Client: The target is a bacterial very short patch repair endonuclease: MGSFNLPTTPQRSRIMSAIRGRDNISTERRMVKILRSQKISGWRRHMKLPGSPDFAFPVGHVAVFVHGCFWHGCPRCYKEPRSNVEYWREKIARNRKRDAKVARQLRRLSWRVLSFWEHSLGDADAVAARIRRALINRLG

The starting nanobody is: QVQLVESGGGLVQPGGRLRLSCAASGFTSSIDVMQWYRQSPGTERELVAAINIETGGTDYGDSVKGRFTISRDNAKTTVYLEMNSLKPEDTATYYCSALTTKRTYWGRGTQVTVSS

A model of the two together, with the target as the first chain:
Amino acid sequence: MGSFNLPTTPQRSRIMSAIRGRDNISTERRMVKILRSQKISGWRRHMKLPGSPDFAFPVGHVAVFVHGCFWHGCPRCYKEPRSNVEYWREKIARNRKRDAKVARQLRRLSWRVLSFWEHSLGDADAVAARIRRALINRLG
Amino acid sequence: QVQLVESGGGLVQPGGRLRLSCAASGFTSSIDVMQWYRQSPGTERELVAAINIETGGTDYGDSVKGRFTISRDNAKTTVYLEMNSLKPEDTATYYCSALTTKRTYWGRGTQVTVSS
Repeated sequence: MGSFNLPTTPQRSRIMSAIRGRDNISTERRMVKILRSQKISGWRRHMKLPGSPDFAFPVGHVAVFVHGCFWHGCPRCYKEPRSNVEYWREKIARNRKRDAKVARQLRRLSWRVLSFWEHSLGDADAVAARIRRALINRLG
Repeated sequence: QVQLVESGGGLVQPGGRLRLSCAASGFTSSIDVMQWYRQSPGTERELVAAINIETGGTDYGDSVKGRFTISRDNAKTTVYLEMNSLKPEDTATYYCSALTTKRTYWGRGTQVTVSS
């Protein structure tokens, strides 16, 4: 049966799989908790917009992305794996290029784009302040 | 302390008009944005209209655009929601909200019922 053909140790493989599986769900759930605890309403999830923002505020035209620190190569959190280095470097580069293209597409549609690293979700007040400032600025 | 007090709710027939007011008091710093939300039982709270208190810039939810108008008084302490061409689906509790960069404040709400 064996370890699903991963070249890393079983423990490392399990940690990496858990991180990947939780990035989309965990970061969305954490942001929802922040928005609700900070009493910020008016957001929609999964609006049909370029890049499928994690959250969008239709009144104010603010799109919000939450980037997993591993998948998007966060300068603070990312530790380059010792194996499959070229694969991971290429994957991070593709994600960054896609993120930039999406942001340009949204700005051409007159949307303000906010991006948060997953690790920054630990500071709910700072996250909320950035969102409120964007909404305020969009109205004048 | 800080208060947002809504008024002007009531019962009105379809096609009718209603004007809501939200008076802000007790704020030690300037409010940046005032907003109107609404919520019907069993649904999620919906942002209806927003106004930047300093500039007067506005935006509206798609379901009310063209029918509702948000405005502010000269003293910038009260905002209004003028509701025209009211429909049964506009029936909801309407909440006033104030935004600063640090906090979001909420009023207690006022009931609007559109029914024949």

Where do they meet?

Consultant: On the target's helix spanning Ala128 to Arg138, the tail after it, and loops around Ser41 and Val59. The binder's CDR3 lies against target Arg132 and Arg133, CDR1 against Ile136, and CDR2 against Leu139, while framework Tyr37 and Trp106 hold the Lys39 to Ser41 stretch. Numbering is sequential along each chain, not by an antibody scheme. All structures and binding effects here are computed, not measured.

Client: Up, down, or flat: how does Thr100Gln with Lys102Tyr affect predicted binding?

Consultant: Up. Binder position 102 keeps its backbone hydrogen bond to target Arg132, and tyrosine adds packing on Ala129. Position 100 only grazes the target either way. Binder Asp32 gains a salt bridge to Arg133, while Leu99 and Thr101 also gain packing. Shedding a positive charge near two arginines may help, though neither swap is isolated. This becomes the incumbent.

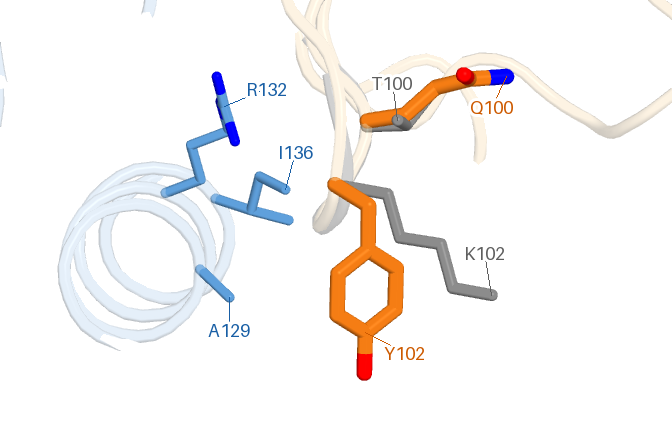
Thr100Gln and Lys102Tyr near target Ala129, Arg132 and Ile136, with old side chains gray, new ones orange and target residues blue. In every panel, a dashed line is a polar contact in that particular model; the text goes by what most predictions agree on, which may be fewer bonds.

Client: After Leu99Tyr and Thr104Glu, does the binder bind more or less avidly?

Consultant: Far less avidly, the prediction says, with no reliable pose. In the incumbent's CDR3, Leu99 packs against target Arg132 and Ile136, while Thr104 rests on Lys39 and hydrogen-bonds to Arg132. Glutamate looks attractive between two basic residues, but any benefit fails to show in this pair.

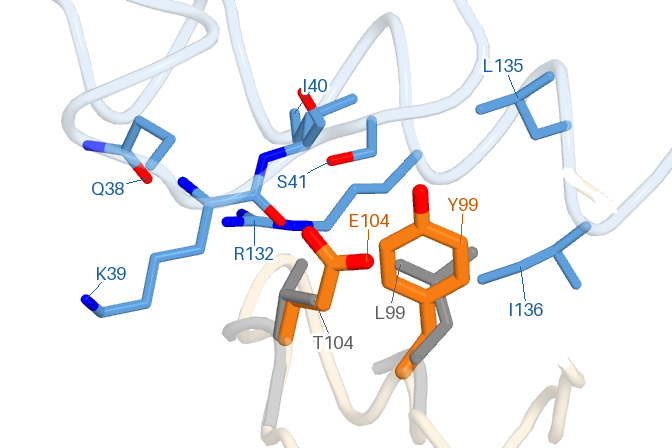
Leu99Tyr and Thr104Glu overlaid on the earlier pose, near target Lys39, Arg132 and Ile136.

Client: Is Asn52Leu with Asp59Leu expected to enhance or reduce affinity?

Consultant: Expected to reduce it sharply, leaving the placement uncertain. In CDR2, Asn52 lies against target Leu139, and Asp59 touches target Val59 and hydrogen-bonds to the Gly60 backbone. Leucines might seem suited to such greasy neighbors, but they differ in shape and lack polar groups.

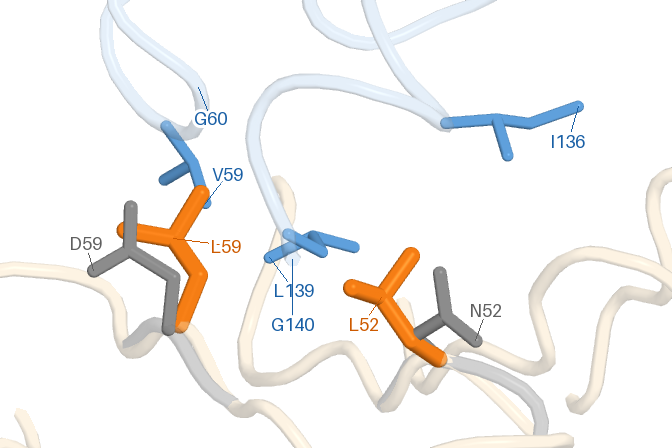
Asn52Leu and Asp59Leu overlaid on the earlier pose, near target Val59, Gly60 and Leu139.

Client: Does Thr101Ser with Arg103Leu reduce the binder's hold?

Consultant: Yes, the predicted hold is much reduced, with no dependable structure. Binder Thr101 packs on target Ala129 and Arg133, hydrogen-bonds to Arg133, and bonds to Arg132 through its backbone. Arg103 merely brushes Arg132. Serine's missing methyl group could cost packing, or leucine could unsettle the loop.

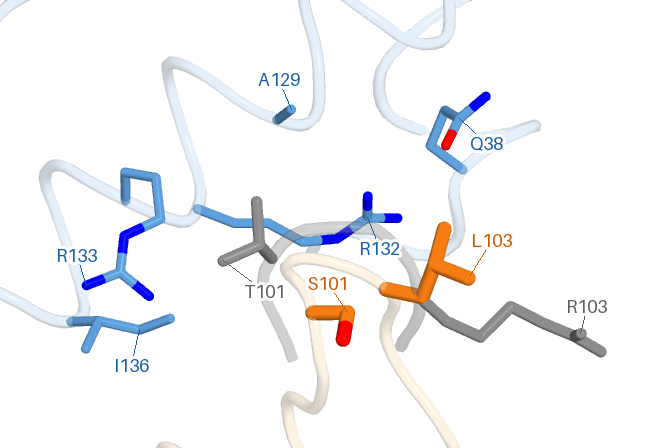
Thr101Ser and Arg103Leu overlaid on the earlier pose, near target Ala129, Arg132 and Arg133.

Client: What happens when the binder carries Thr104Tyr?

Consultant: Predicted binding deteriorates badly, and no convincing complex forms. Threonine fits between target Lys39 and Arg132, packing on one and hydrogen-bonding to the other. Tyrosine holds its hydroxyl much farther out on a bulky ring, so it probably cannot do either job there.

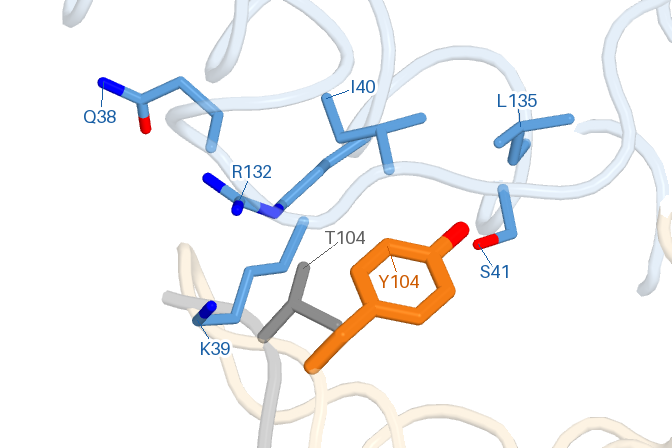
Thr104Tyr near target Lys39, Ser41 and Arg132.

Client: Can you tell me whether Asp32Lys with Leu99Trp improves or worsens binding?

Consultant: Worsens it greatly in the model, which finds no trustworthy pose. Binder Asp32, in CDR1, pairs with target Arg133 and packs on Ile136. Lysine would turn that attraction into repulsion, and tryptophan may crowd Leu99's place beside Arg132 and Ile136. Either could be responsible.

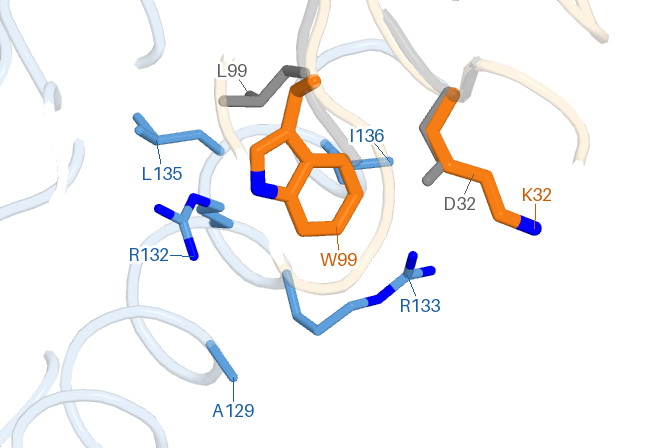
Asp32Lys and Leu99Trp overlaid on the earlier pose, near target Arg132, Arg133 and Ile136.

Client: Up, down, or flat for Thr101Ile with Arg103Lys?

Consultant: Up, as computed. Ile101 keeps threonine's packing on target Ala129 and Arg133 and the backbone bond to Arg132, while Lys103 stays peripheral. The hydrogen bond from position 101 to Arg133 disappears, as does binder Asp32's salt bridge, so neither seems essential. A larger nonpolar side chain may suit the helix surface, though the swaps share the credit. This is the new incumbent.

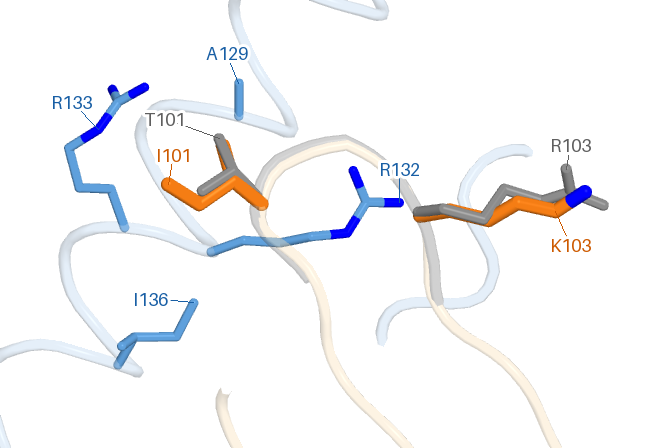
Thr101Ile and Arg103Lys near target Ala129, Arg132 and Arg133.

Client: More or less avid binding after Ala50Leu and Asn52Leu?

Consultant: Much less avid, by prediction, and the pose is unresolved. Binder Ala50 just reaches target Leu139, and Asn52 packs against it. Two leucines may overfill that space. Asn52Leu now features in two heavy losses, but never alone.

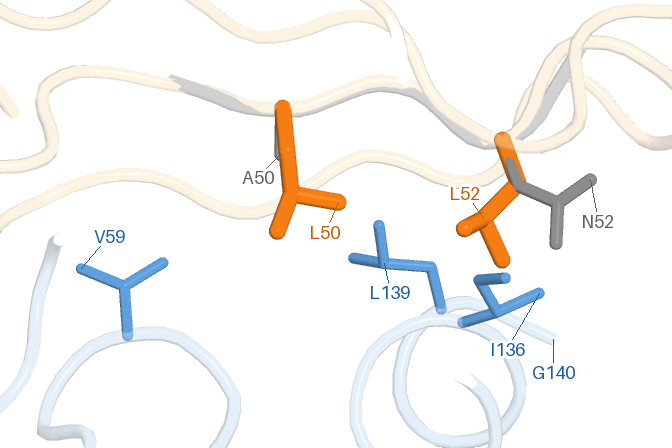
Ala50Leu and Asn52Leu overlaid on the earlier pose, near target Ile136, Leu139 and Gly140.

Client: Is Leu99Tyr alone expected to be enhancing or reducing?

Consultant: Expected to be strongly reducing. Leucine packs on target Arg132, whereas tyrosine loses that contact and only skims Ile40, Ser41 and Leu135. The ring apparently fits poorly here, which could also account for the earlier loss alongside Thr104Glu.

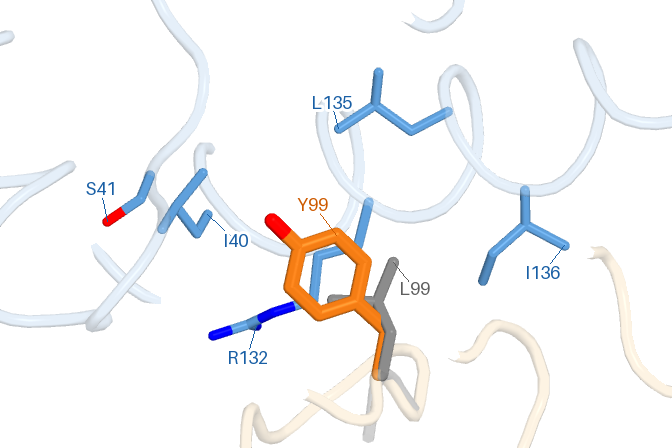
Leu99Tyr near target Ile40, Ser41, Arg132 and Leu135.

Client: Does Leu99Tyr with Tyr102Ser reduce the hold?

Consultant: Yes, the modelled hold is reduced, though less severely. This time Tyr99 packs on target Arg132 and Ile136, so the ring can be accommodated. Ser102 keeps the backbone bond to Arg132 but loses the packing on Ala129. The contacts don't show why serine softens the loss.

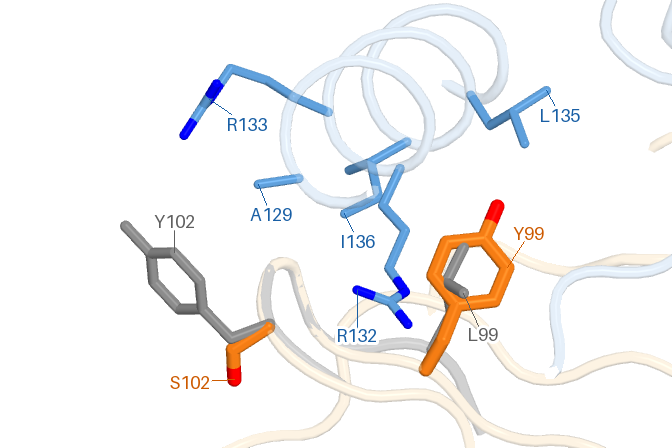
Leu99Tyr and Tyr102Ser near target Ala129, Arg132 and Ile136.

Client: What happens to binding with Leu99Thr and Ile101Val?

Consultant: It is predicted to deteriorate. Thr99 still touches target Arg132. Val101 keeps Ala129 and the backbone bond but no longer reaches Arg133, and binder Ala50 gains packing on Leu139. Both swaps shrink side chains, so thinner nonpolar cover over the helix is a plausible cause.

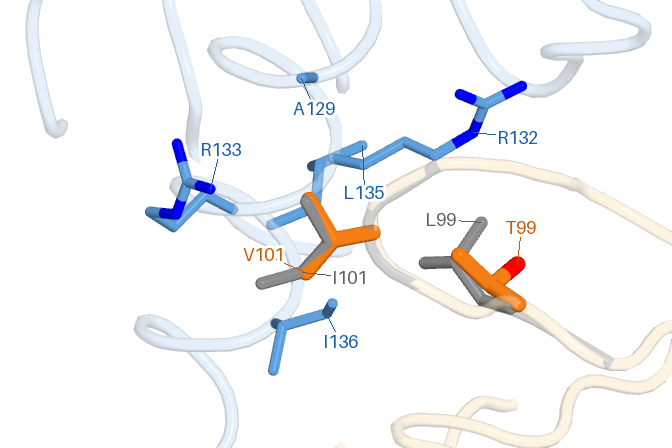
Leu99Thr and Ile101Val near target Ala129, Arg132 and Arg133.

Client: Does Asn52Tyr improve or worsen binding?

Consultant: Worsens it drastically in the prediction, with no credible placement. Binder Asn52 sits against target Leu139, near the chain's end. Together with the leucine variants, this suggests the position needs something compact and polar.

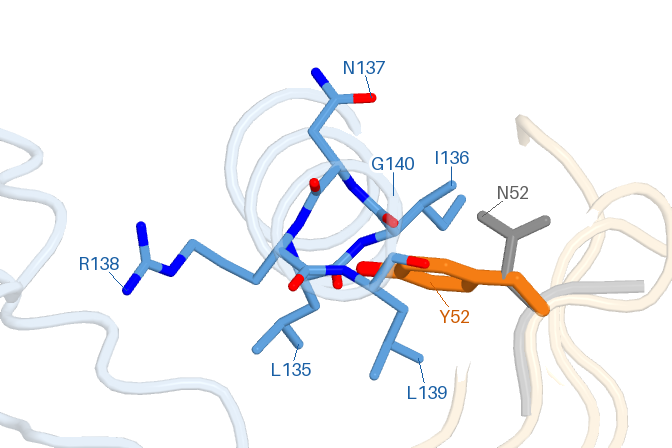
Asn52Tyr overlaid on the earlier pose, near target Ile136, Leu139 and Gly140.

Client: Up, down, or flat with Asp59Lys?

Consultant: Up, in the model. Binder Lys59 gives up aspartate's hydrogen bond to target Gly60 but packs on both Val59 and Leu139. Binder Leu47 and Ala50 also close on Leu139, while Asn52 shifts to Gly140 and Thr55 loses its bond to the Leu139 backbone. Lysine's long hydrocarbon stem probably helps enclose that leucine. This variant takes over as incumbent.

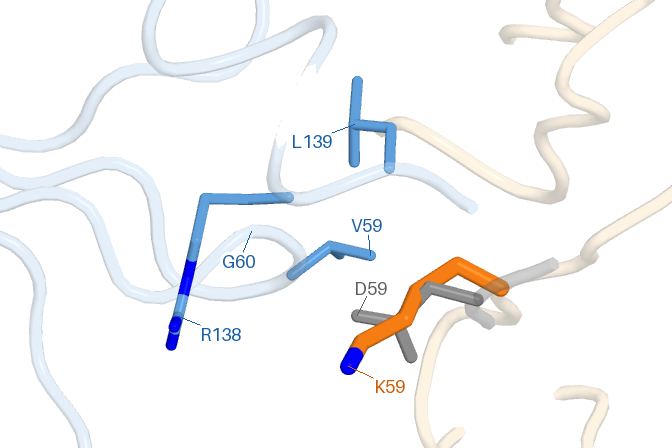
Asp59Lys near target Val59, Gly60 and Leu139.

Client: After Lys59Arg and Tyr102Arg, is binding more or less avid?

Consultant: Apparently neither; predicted binding looks about unchanged. Binder Arg59 retains the packing and adds hydrogen bonds to the backbones of target Val59 and Arg138, but brings like charges together at Arg138. Arg102 keeps its backbone bond and loses Ala129. Binder Asn52 returns to Leu139 as Leu47 leaves it. Gains and losses may cancel, and the incumbent stays.

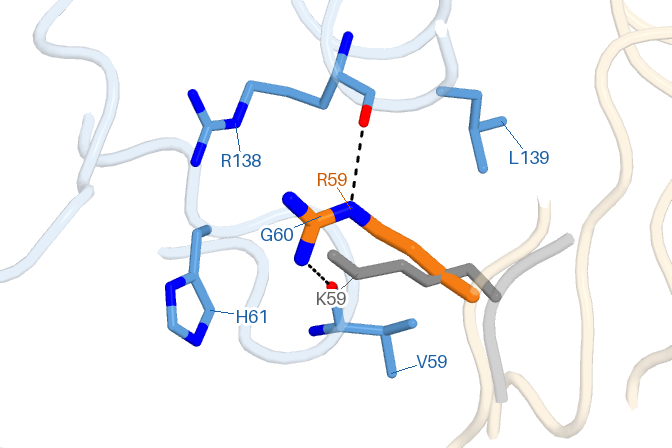
Lys59Arg near target Val59, Gly60, Arg138 and Leu139.

Client: Is Ala50Asp with Ile51Phe expected to enhance or reduce affinity?

Consultant: Expected to reduce it severely, with no settled pose. Binder Ala50 now packs on target Leu139, so aspartate would press a charge against a nonpolar side chain. Ile51 hardly meets the target, and phenylalanine might instead disturb the nanobody's own packing. The two effects can't be separated.

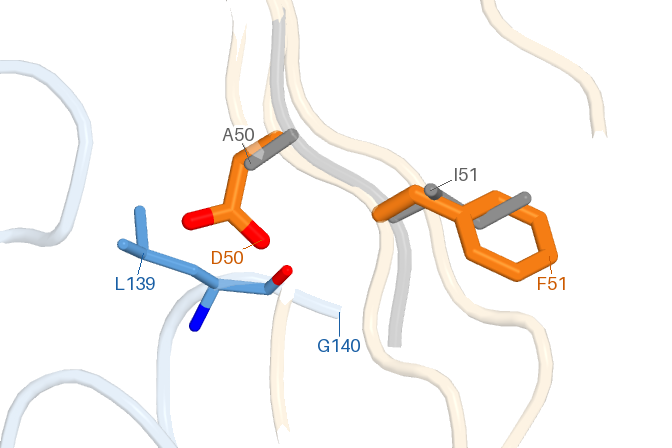
Ala50Asp and Ile51Phe overlaid on the earlier pose, near target Leu139 and Gly140.

Client: Does Ile101Val alone reduce the hold?

Consultant: No, the computed hold is essentially unaffected, and isoleucine stays. In this incumbent, either residue packs on target Ala129 and bonds to Arg132 through its backbone. That points toward Leu99Thr as the earlier pair's liability, although binder position 59 has changed since.

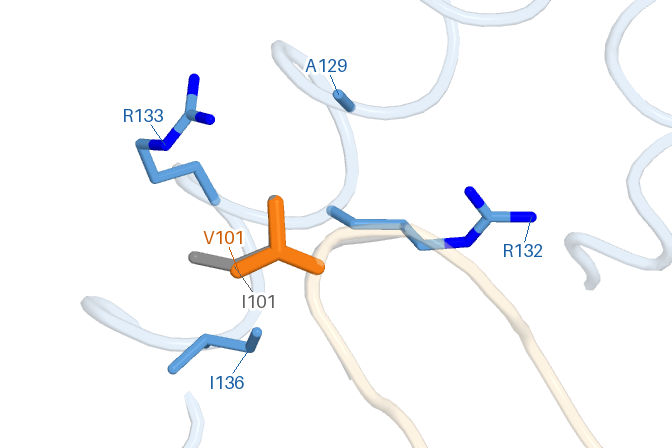
Ile101Val near target Ala129, Arg132 and Arg133.

Client: Which design comes out best overall?

Consultant: The one carrying Asp59Lys, Thr100Gln, Thr101Ile, Lys102Tyr and Arg103Lys. It has a confidently modelled interface and is predicted to bind far better than the start.

Its sequence is: QVQLVESGGGLVQPGGRLRLSCAASGFTSSIDVMQWYRQSPGTERELVAAINIETGGTKYGDSVKGRFTISRDNAKTTVYLEMNSLKPEDTATYYCSALQIYKTYWGRGTQVTVSS

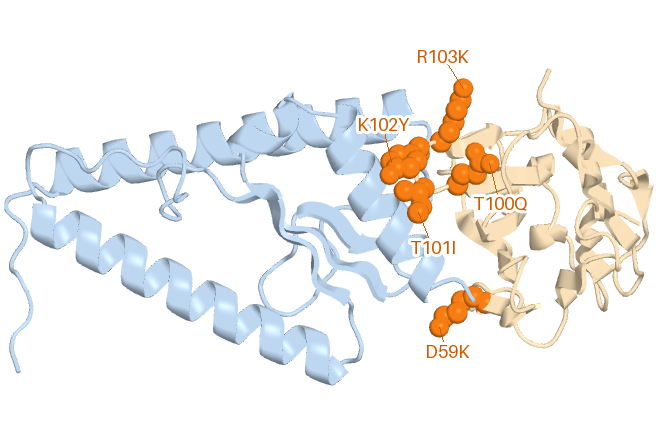
The whole final complex, with the target pale blue, the binder pale orange and side chains that differ from the start as orange spheres.

Client: So what does this target want from a binder?

Consultant: The predictions favor closely fitted packing in two areas. On the target's helix, Arg132 is the hub, taking backbone hydrogen bonds from binder positions 101 and 102 and a hydrogen bond from Thr104. Leucine is preferred at 99, isoleucine or valine at 101, and tyrosine at 102, though arginine passes there alongside Arg59. Binder Asp32 and Val33 cover Ile136.

Around target Leu139 and Val59, the predictions favor small Ala50, compact polar Asn52, and a long side chain such as lysine at binder position 59, supported by Leu47. In the framework, Tyr37 and Trp106 bond to the backbones of target Ser41 and Lys39, and Glu44 pairs with target Arg44, though none of these is tested by a swap.

The clearest things to avoid are aromatic rings at binder positions 52, 99 and 104. Bulk or charge at 50, lysine at 32 and threonine at 99 are also suspect, but only from paired swaps. Overall, the predictions reward snug nonpolar contact, even at the cost of a hydrogen bond or salt bridge.